Changing a nanobody against mouse GDF1

The target is mouse embryonic growth/differentiation factor 1 (GDF1): HTEPRVEVGPVGTCRTRRLHVSFREVGWHRWVIAPRGFLANFCQGTCALPETLRGPGGPPALNHAVLRALMHAAAPTPGAGSPCCVPERLSPISVLFFDNSDNVVLRHYEDMVVDECGCR

The starting nanobody, numbered sequentially like the target: DVQLVESGGGLVQPGGSLRLSCAASGFTFSIEVLGWFRQAPGKEREFIGAIWVSDDSAFYAVSVKGRFTISRDNSKNTLYLQMNSLRPEDTAVYYCAAILRSDEKEPTFGYWGQGTLVTVSS

Predicted structure:
């Protein structure tokens, strides 16, 4: 029971959604040489008990999240709601930019791309 | 280590074209970015453009976009700069440079060629 194997039909499924970030839109374009933007993505969707057990293509559920989903289904508690759809796995990006000394440097930024979402 | 050697510089008339080459040797498998820079006498070094080795995507400074093209021949470990519609302000020593793959958070262009002179004059 700690690692659910059941996939159920959609009722607002927690999934990765596309989000393209432009460095111009976030105000970094004056010193960022490349890339001009990247796919950051984000998580969106609901986490009912079936999705909390194991969403399609998601990681194994956390025991705490399963417990919250069970308690919510049995007796909804104001303010304690169901689990949230959040990033489970993220990836870095690499960016070329001018530093304060006019050198061109490559910087690796961790946790910039959402690769997978899950219910926690 | 990586060694970079530029060639192909010379005298060319305005409006002309010239193709520069940069031969890479040594630990070339560790190269992450190859770039072109130039420096005119008495001026600061200027970034021209670069290419990502992983997917050959290239990007260019505004001053040269549309006139210069960066390309690469992986089988020969050679970086190219095709310069078209040359202008007198393009006169400079042109340098090839590399960023190597590293565990460092902010690697920089740490490997440079000796430079090749391009003169655009009527």
């Amino acid at each position: 029971h700690t690692e659910p194997r059941v996939e159920v039909g959609p009722v607002g499924t927690c999934r990765t959604r596309r989000l393209h970030v432009s460095f111009r839109e976030v105000g970094w374009h004056r010193w960022v040489i490349a890339p001009r933007g990247f796919l950051a993505n984000f998580c969106q969707g609901t986490c009912a008990l079936p999705e909390t057990l194991r969403g399609p293509g998601g990681p194994p559920a956390l025991n705490h999240a399963v417990l919250r989903a069970l308690m919510h289904a049995a007796a909804p508690t104001p303010g304690a709601g169901s689990p949230c759809c959040v990033p489970e796995r993220l990836s870095p990006i690499s960016v070329l930019f001018f530093d304060n000394s006019d050198n061109v440097v490559l910087r690796h930024y961790e946790d910039m791309v959402v690769d997978e979402c899950g219910c926690r | 280590d990586v060694q970079l050697v530029e060639s192909g510089g010379g005298l060319v008339q305005p409006g002309g074209s010239l193709r520069l080459s940069c031969a890479a040797s040594g630990f070339t498998f560790s190269i992450e970015v190859l770039g072109w820079f130039r420096q005119a006498p008495g001026k600061e070094r200027e970034f021209i453009g670069a290419i990502w080795v992983s997917d050959d995507s290239a990007f260019y400074a505004v001053s040269v976009k549309g006139r210069f093209t960066i390309s690469r021949d992986n089988s020969k470990n050679t970086l190219y700069l095709q310069m078209n519609s040359l202008r007198p302000e393009d006169t400079a020593v042109y340098y090839c440079a590399a960023i190597l793959r590293s565990d460092e958070k902010e690697p920089t262009f740490g490997y440079w060629g000796q430079g090749t002179l391009v003169t655009v004059s009527s």

Nothing here is measured in a lab; structures and outcomes alike are computer predictions.

The starting binder has no reliable placement on the target, so its W52 in CDR2 and F109 in CDR3 have no assignable contacts. Does W52L+F109Y send predicted binding up, down, or leave it flat?

Prediction: Flat. The variant is just as poor and still has no settled position.

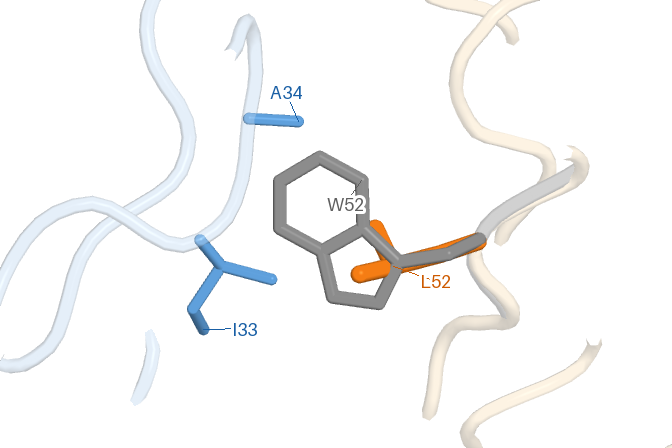
W52L near target I33 and A34, with the old binder overlaid on the new pose, the old side chain gray, the new orange and target residues blue. The close-ups each come from a single predicted structure, whose polar contacts are dashed; the text counts only contacts that most of the models share.

How does modelled binding shift, if at all, when the binder's unplaced F109 changes alone, as F109V?

Prediction: It doesn't shift. The smaller side chain leaves the placement unresolved.

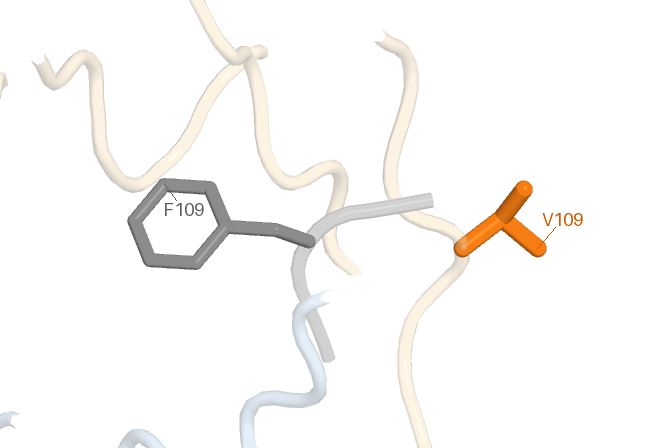
F109V, with the old binder overlaid on the new pose and no target residue near enough to draw.

Binder E106, also in CDR3, has no known partner either. Is E106T+F109M likely to gain or lose predicted affinity?

Prediction: Likely neither. Removing a charge and swapping a ring for a flexible chain yields no credible interface.

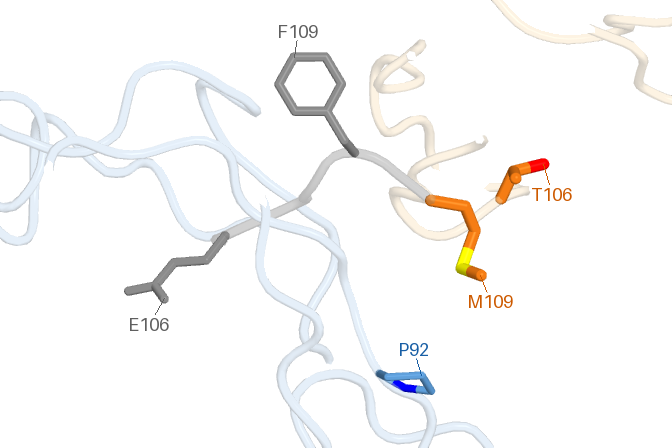
E106T+F109M near target P92, with the old binder overlaid on the new pose.

Binder E32 in CDR1 and T108 in CDR3 likewise lack defined contacts. Does E32W+T108K bring stronger predicted binding than the running best?

Prediction: No; computed binding is equally poor, with no dependable contacts. The starting design remains the running best.

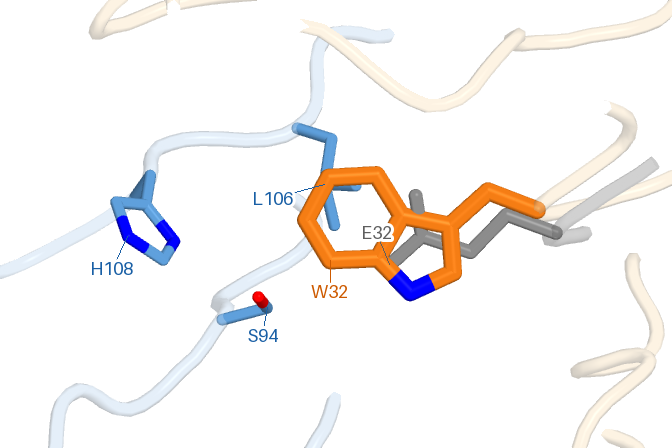
E32W with target S94, L106 and H108.

Up, down, or flat: how does P107L, replacing a CDR3 proline with no established contacts, affect modelled binding?

Prediction: Up, and this variant becomes the running best. Binder L107 makes a backbone-to-backbone hydrogen bond with target L106, a strand residue, and rests against it. Proline lacks an amide hydrogen and restricts the backbone, so replacing it plausibly lets CDR3 pair with the target strand.

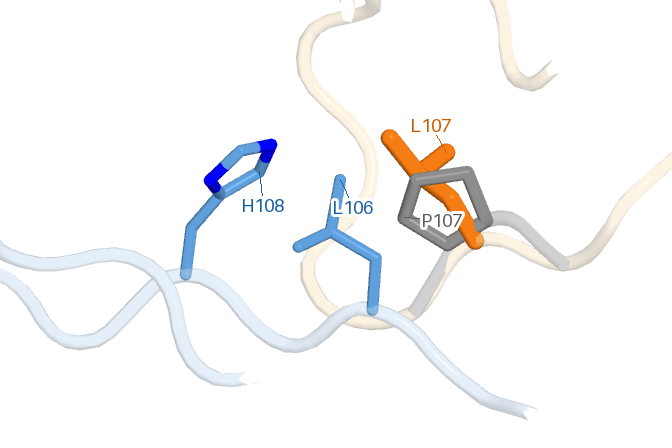
P107L with target L106 and H108.

Binder W52 now lies against target S94 and L106, while G110 in CDR3 makes no lasting contact. How does predicted binding shift with W52F+G110D?

Prediction: It shifts upward, and both changes carry forward. Binder F52 meets target A34 and L106, while binder D110 finds no steady partner. The smaller ring may fit this nonpolar patch better, but neither change is tested alone.

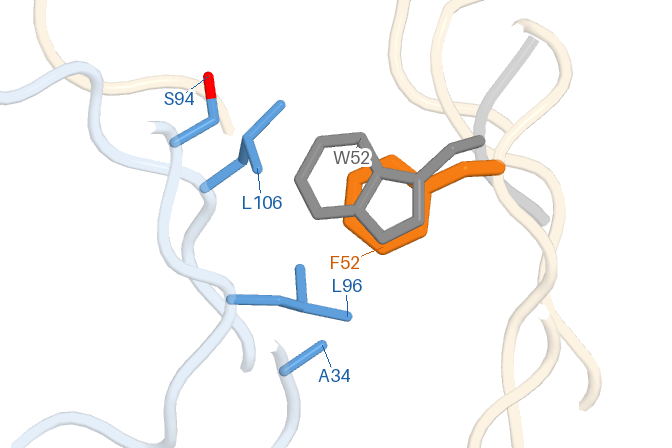
W52F with target A34, S94, L96 and L106.

Binder E32 leans on target L106, and F59 in CDR2 on target A34. Is E32N+F59V likely to gain or lose computed affinity?

Prediction: Likely to lose affinity, so both changes are dropped. Binder N32 only grazes target L106 and H108, binder V59 touches target I33 and A34, and binder F52 loses target L106. Shorter side chains may cover the surface less well, though either change could be responsible.

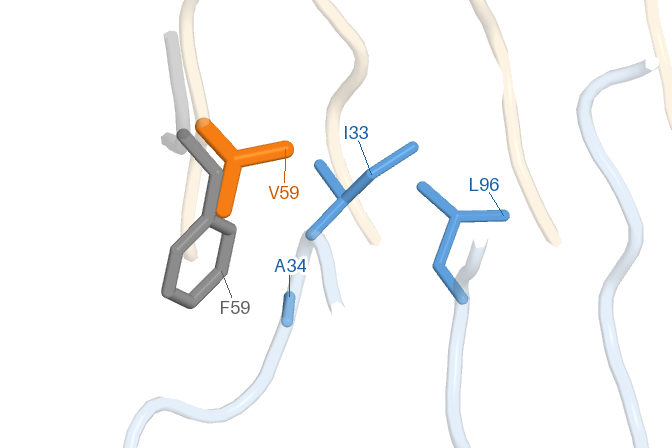
F59V with target I33, A34 and L96.

Binder L107 both hydrogen-bonds to target L106 and nestles against it. Does L107K bring stronger modelled binding than the running best?

Prediction: No; predicted binding is about equal, and leucine stays. Binder K107 keeps the backbone bond but loses the packing. Binder F59 gains contact with target R36, and binder T108 hydrogen-bonds to the backbone of target V104. Backbone pairing seems to matter more here than leucine itself, although the added contacts may compensate.

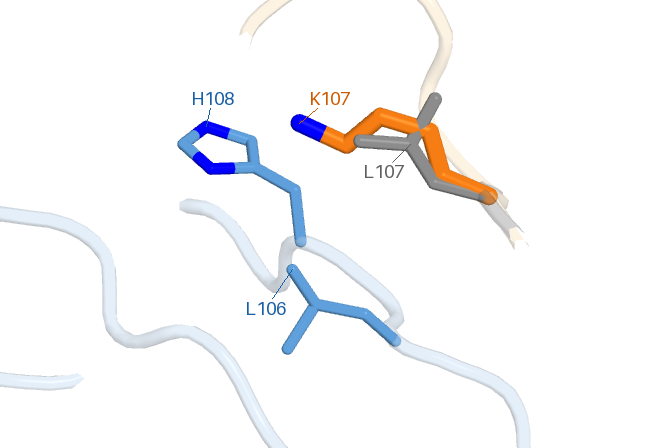
L107K with target L106 and H108.

In CDR3, K105 pairs its backbone with that of target H108, while binder E106 touches target V105 and forms a salt bridge with target R107. Is predicted binding up, down, or flat with K105M+E106I?

Prediction: Flat, and the variant is set aside. Binder M105 retains the backbone bond, and binder I106 lies against target R107 without a salt bridge. The backbone of binder E104 gains a hydrogen bond to target H108, and binder K65 is no longer close to the like-charged target R36. The salt bridge may be dispensable, or its loss offset.

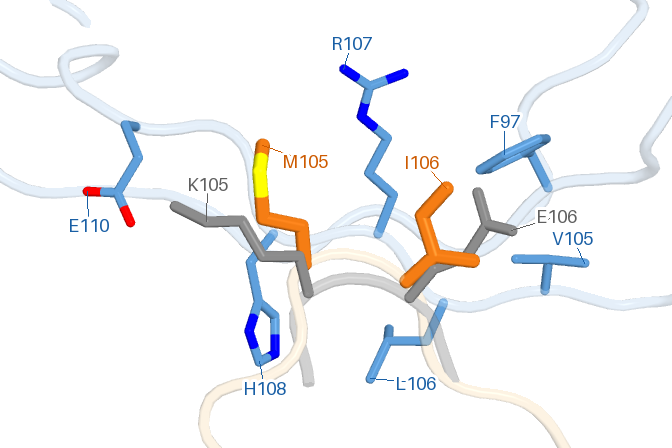
K105M+E106I with target F97, V105, L106, R107, H108 and E110.

Binder F59 rests on target A34. How does modelled binding shift, if at all, with F59Y?

Prediction: It doesn't shift appreciably, so phenylalanine stays. Binder Y59 spreads across target I33, A34, P35 and R36. Again, binder E104 bonds to target H108 and binder K65 parts from target R36. The wider contact brings no evident benefit, suggesting that either ring serves on this loop.

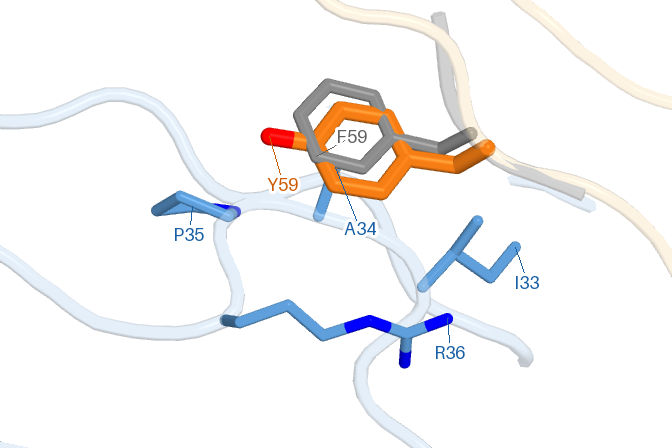
F59Y with target I33, A34, P35 and R36.

Binder V53 in CDR2 has no consistent partner, and binder K105 shares a backbone bond with target H108. Is V53P+K105R likely to gain or lose predicted affinity?

Prediction: Likely to gain affinity, making this the running best. Binder P53 also lacks a steady contact, binder R105 keeps the same bond, and binder F52 loses target L106. These contacts do not explain the gain. Proline might stiffen CDR2 in a useful shape, but its effect is not isolated.

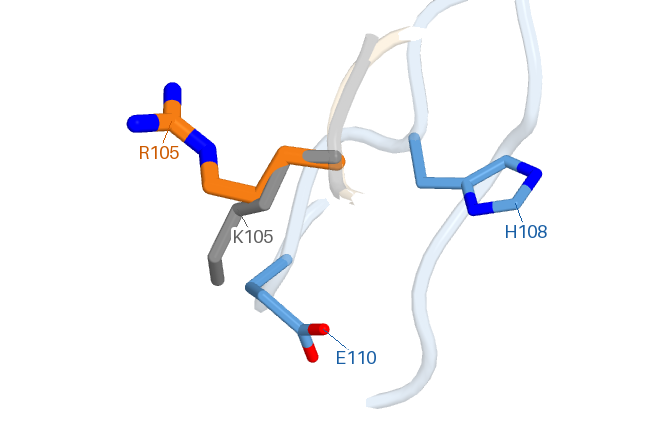
K105R with target H108 and E110.

In CDR3, D103 makes no stable contact, while R105 holds the backbone of target H108. Does D103P+R105K bring stronger computed binding than the running best?

Prediction: No; expected binding roughly matches it, and neither change is kept. Binder P103 has no regular partner, binder K105 preserves the backbone bond, and binder E32 gains a hydrogen bond to target H108. This hints that arginine is not essential to the preceding gain.

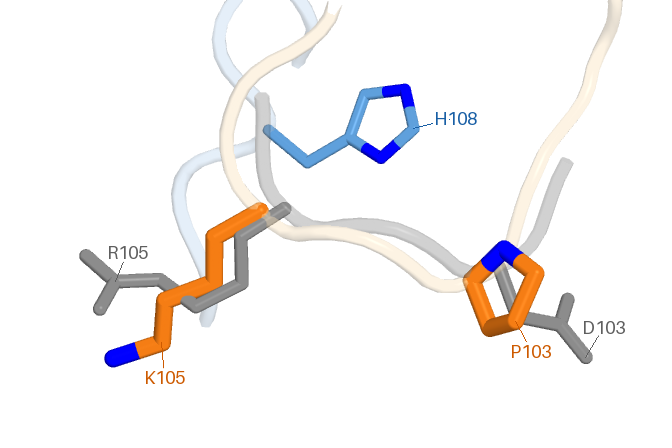
D103P+R105K with target H108.

Binder E104 only brushes target H108, the backbone partner of binder R105. Up, down, or flat: how does E104Y+R105Q affect predicted binding?

Prediction: Flat, leaving the running best unchanged. Binder Q105 keeps the backbone bond, and target H108 gains hydrogen bonds with binder E32 and the backbone of binder Y104. Binder position 105 appears tolerant, probably because its bond needs no particular side chain.

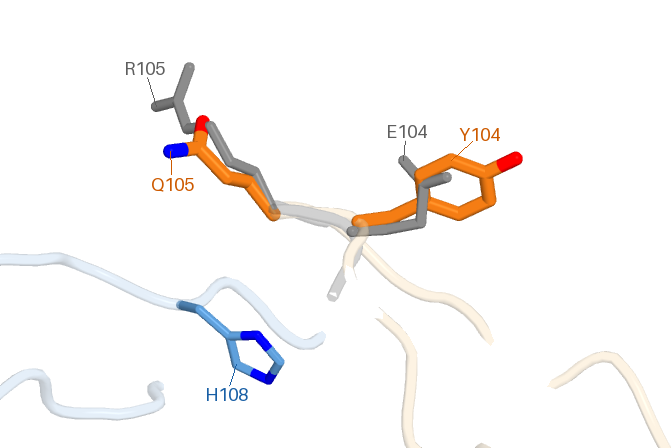
E104Y+R105Q with target H108.

Binder V33 in CDR1 sits against target L106. Binder L107 bonds to that residue's backbone and touches both it and target H108. How does modelled binding shift with V33S+L107I?

Prediction: It shifts sharply downward, and the variant is discarded. The binder can no longer be placed reliably. Polar serine may be a poor neighbor for target L106, or isoleucine's branching near the backbone may disturb the fit. The two effects cannot be separated.

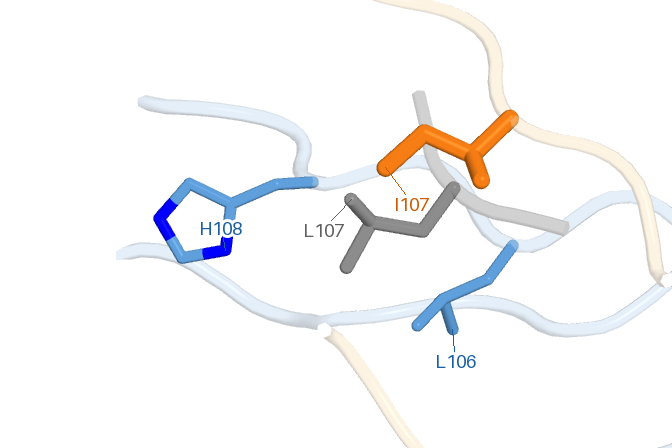
L107I with target L106 and H108.

The best design overall carries W52F+V53P+K105R+L107 in place of proline+G110D. It is predicted to be far better than the start, with moderate confidence in its interface.

Its sequence: DVQLVESGGGLVQPGGSLRLSCAASGFTFSIEVLGWFRQAPGKEREFIGAIFPSDDSAFYAVSVKGRFTISRDNSKNTLYLQMNSLRPEDTAVYYCAAILRSDERELTFDYWGQGTLVTVSS

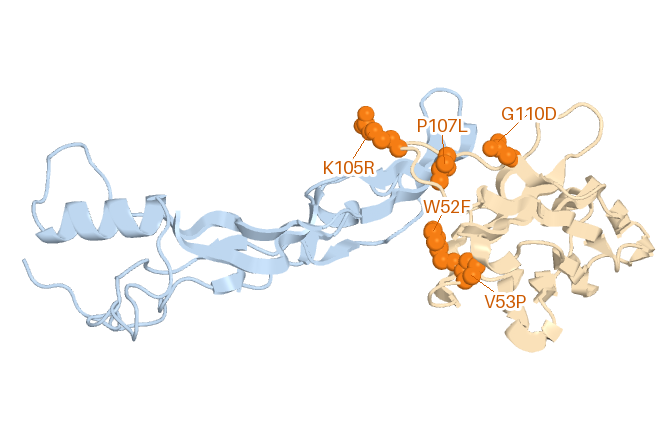
The final complex, with the target pale blue, the binder pale orange and side chains that differ from the start as orange spheres.

What does this target want from a binder?

The predictions favor a CDR3 whose backbone at 105 and 107 pairs with target H108 and L106. Binder position 105 accepts lysine, arginine, methionine or glutamine, while 107 accepts leucine or lysine and fares poorly with proline. Between them, binder E106 forms a seemingly replaceable salt bridge with target R107.

They also favor nonpolar cover around that pairing. Binder V33 and I99, along with E32, surround target L106. Binder F37, F47 and F109 meet target V104, with F47 also reaching target I33 and F98. Binder F52 covers target A34 and L96, and phenylalanine or tyrosine at binder position 59 suits the target loop from I33 to R36.

The predictions argue against shrinking binder positions 32 and 59 together, and most strongly against V33S+L107I. Extra hydrogen bonds to target H108 come with no clear predicted benefit.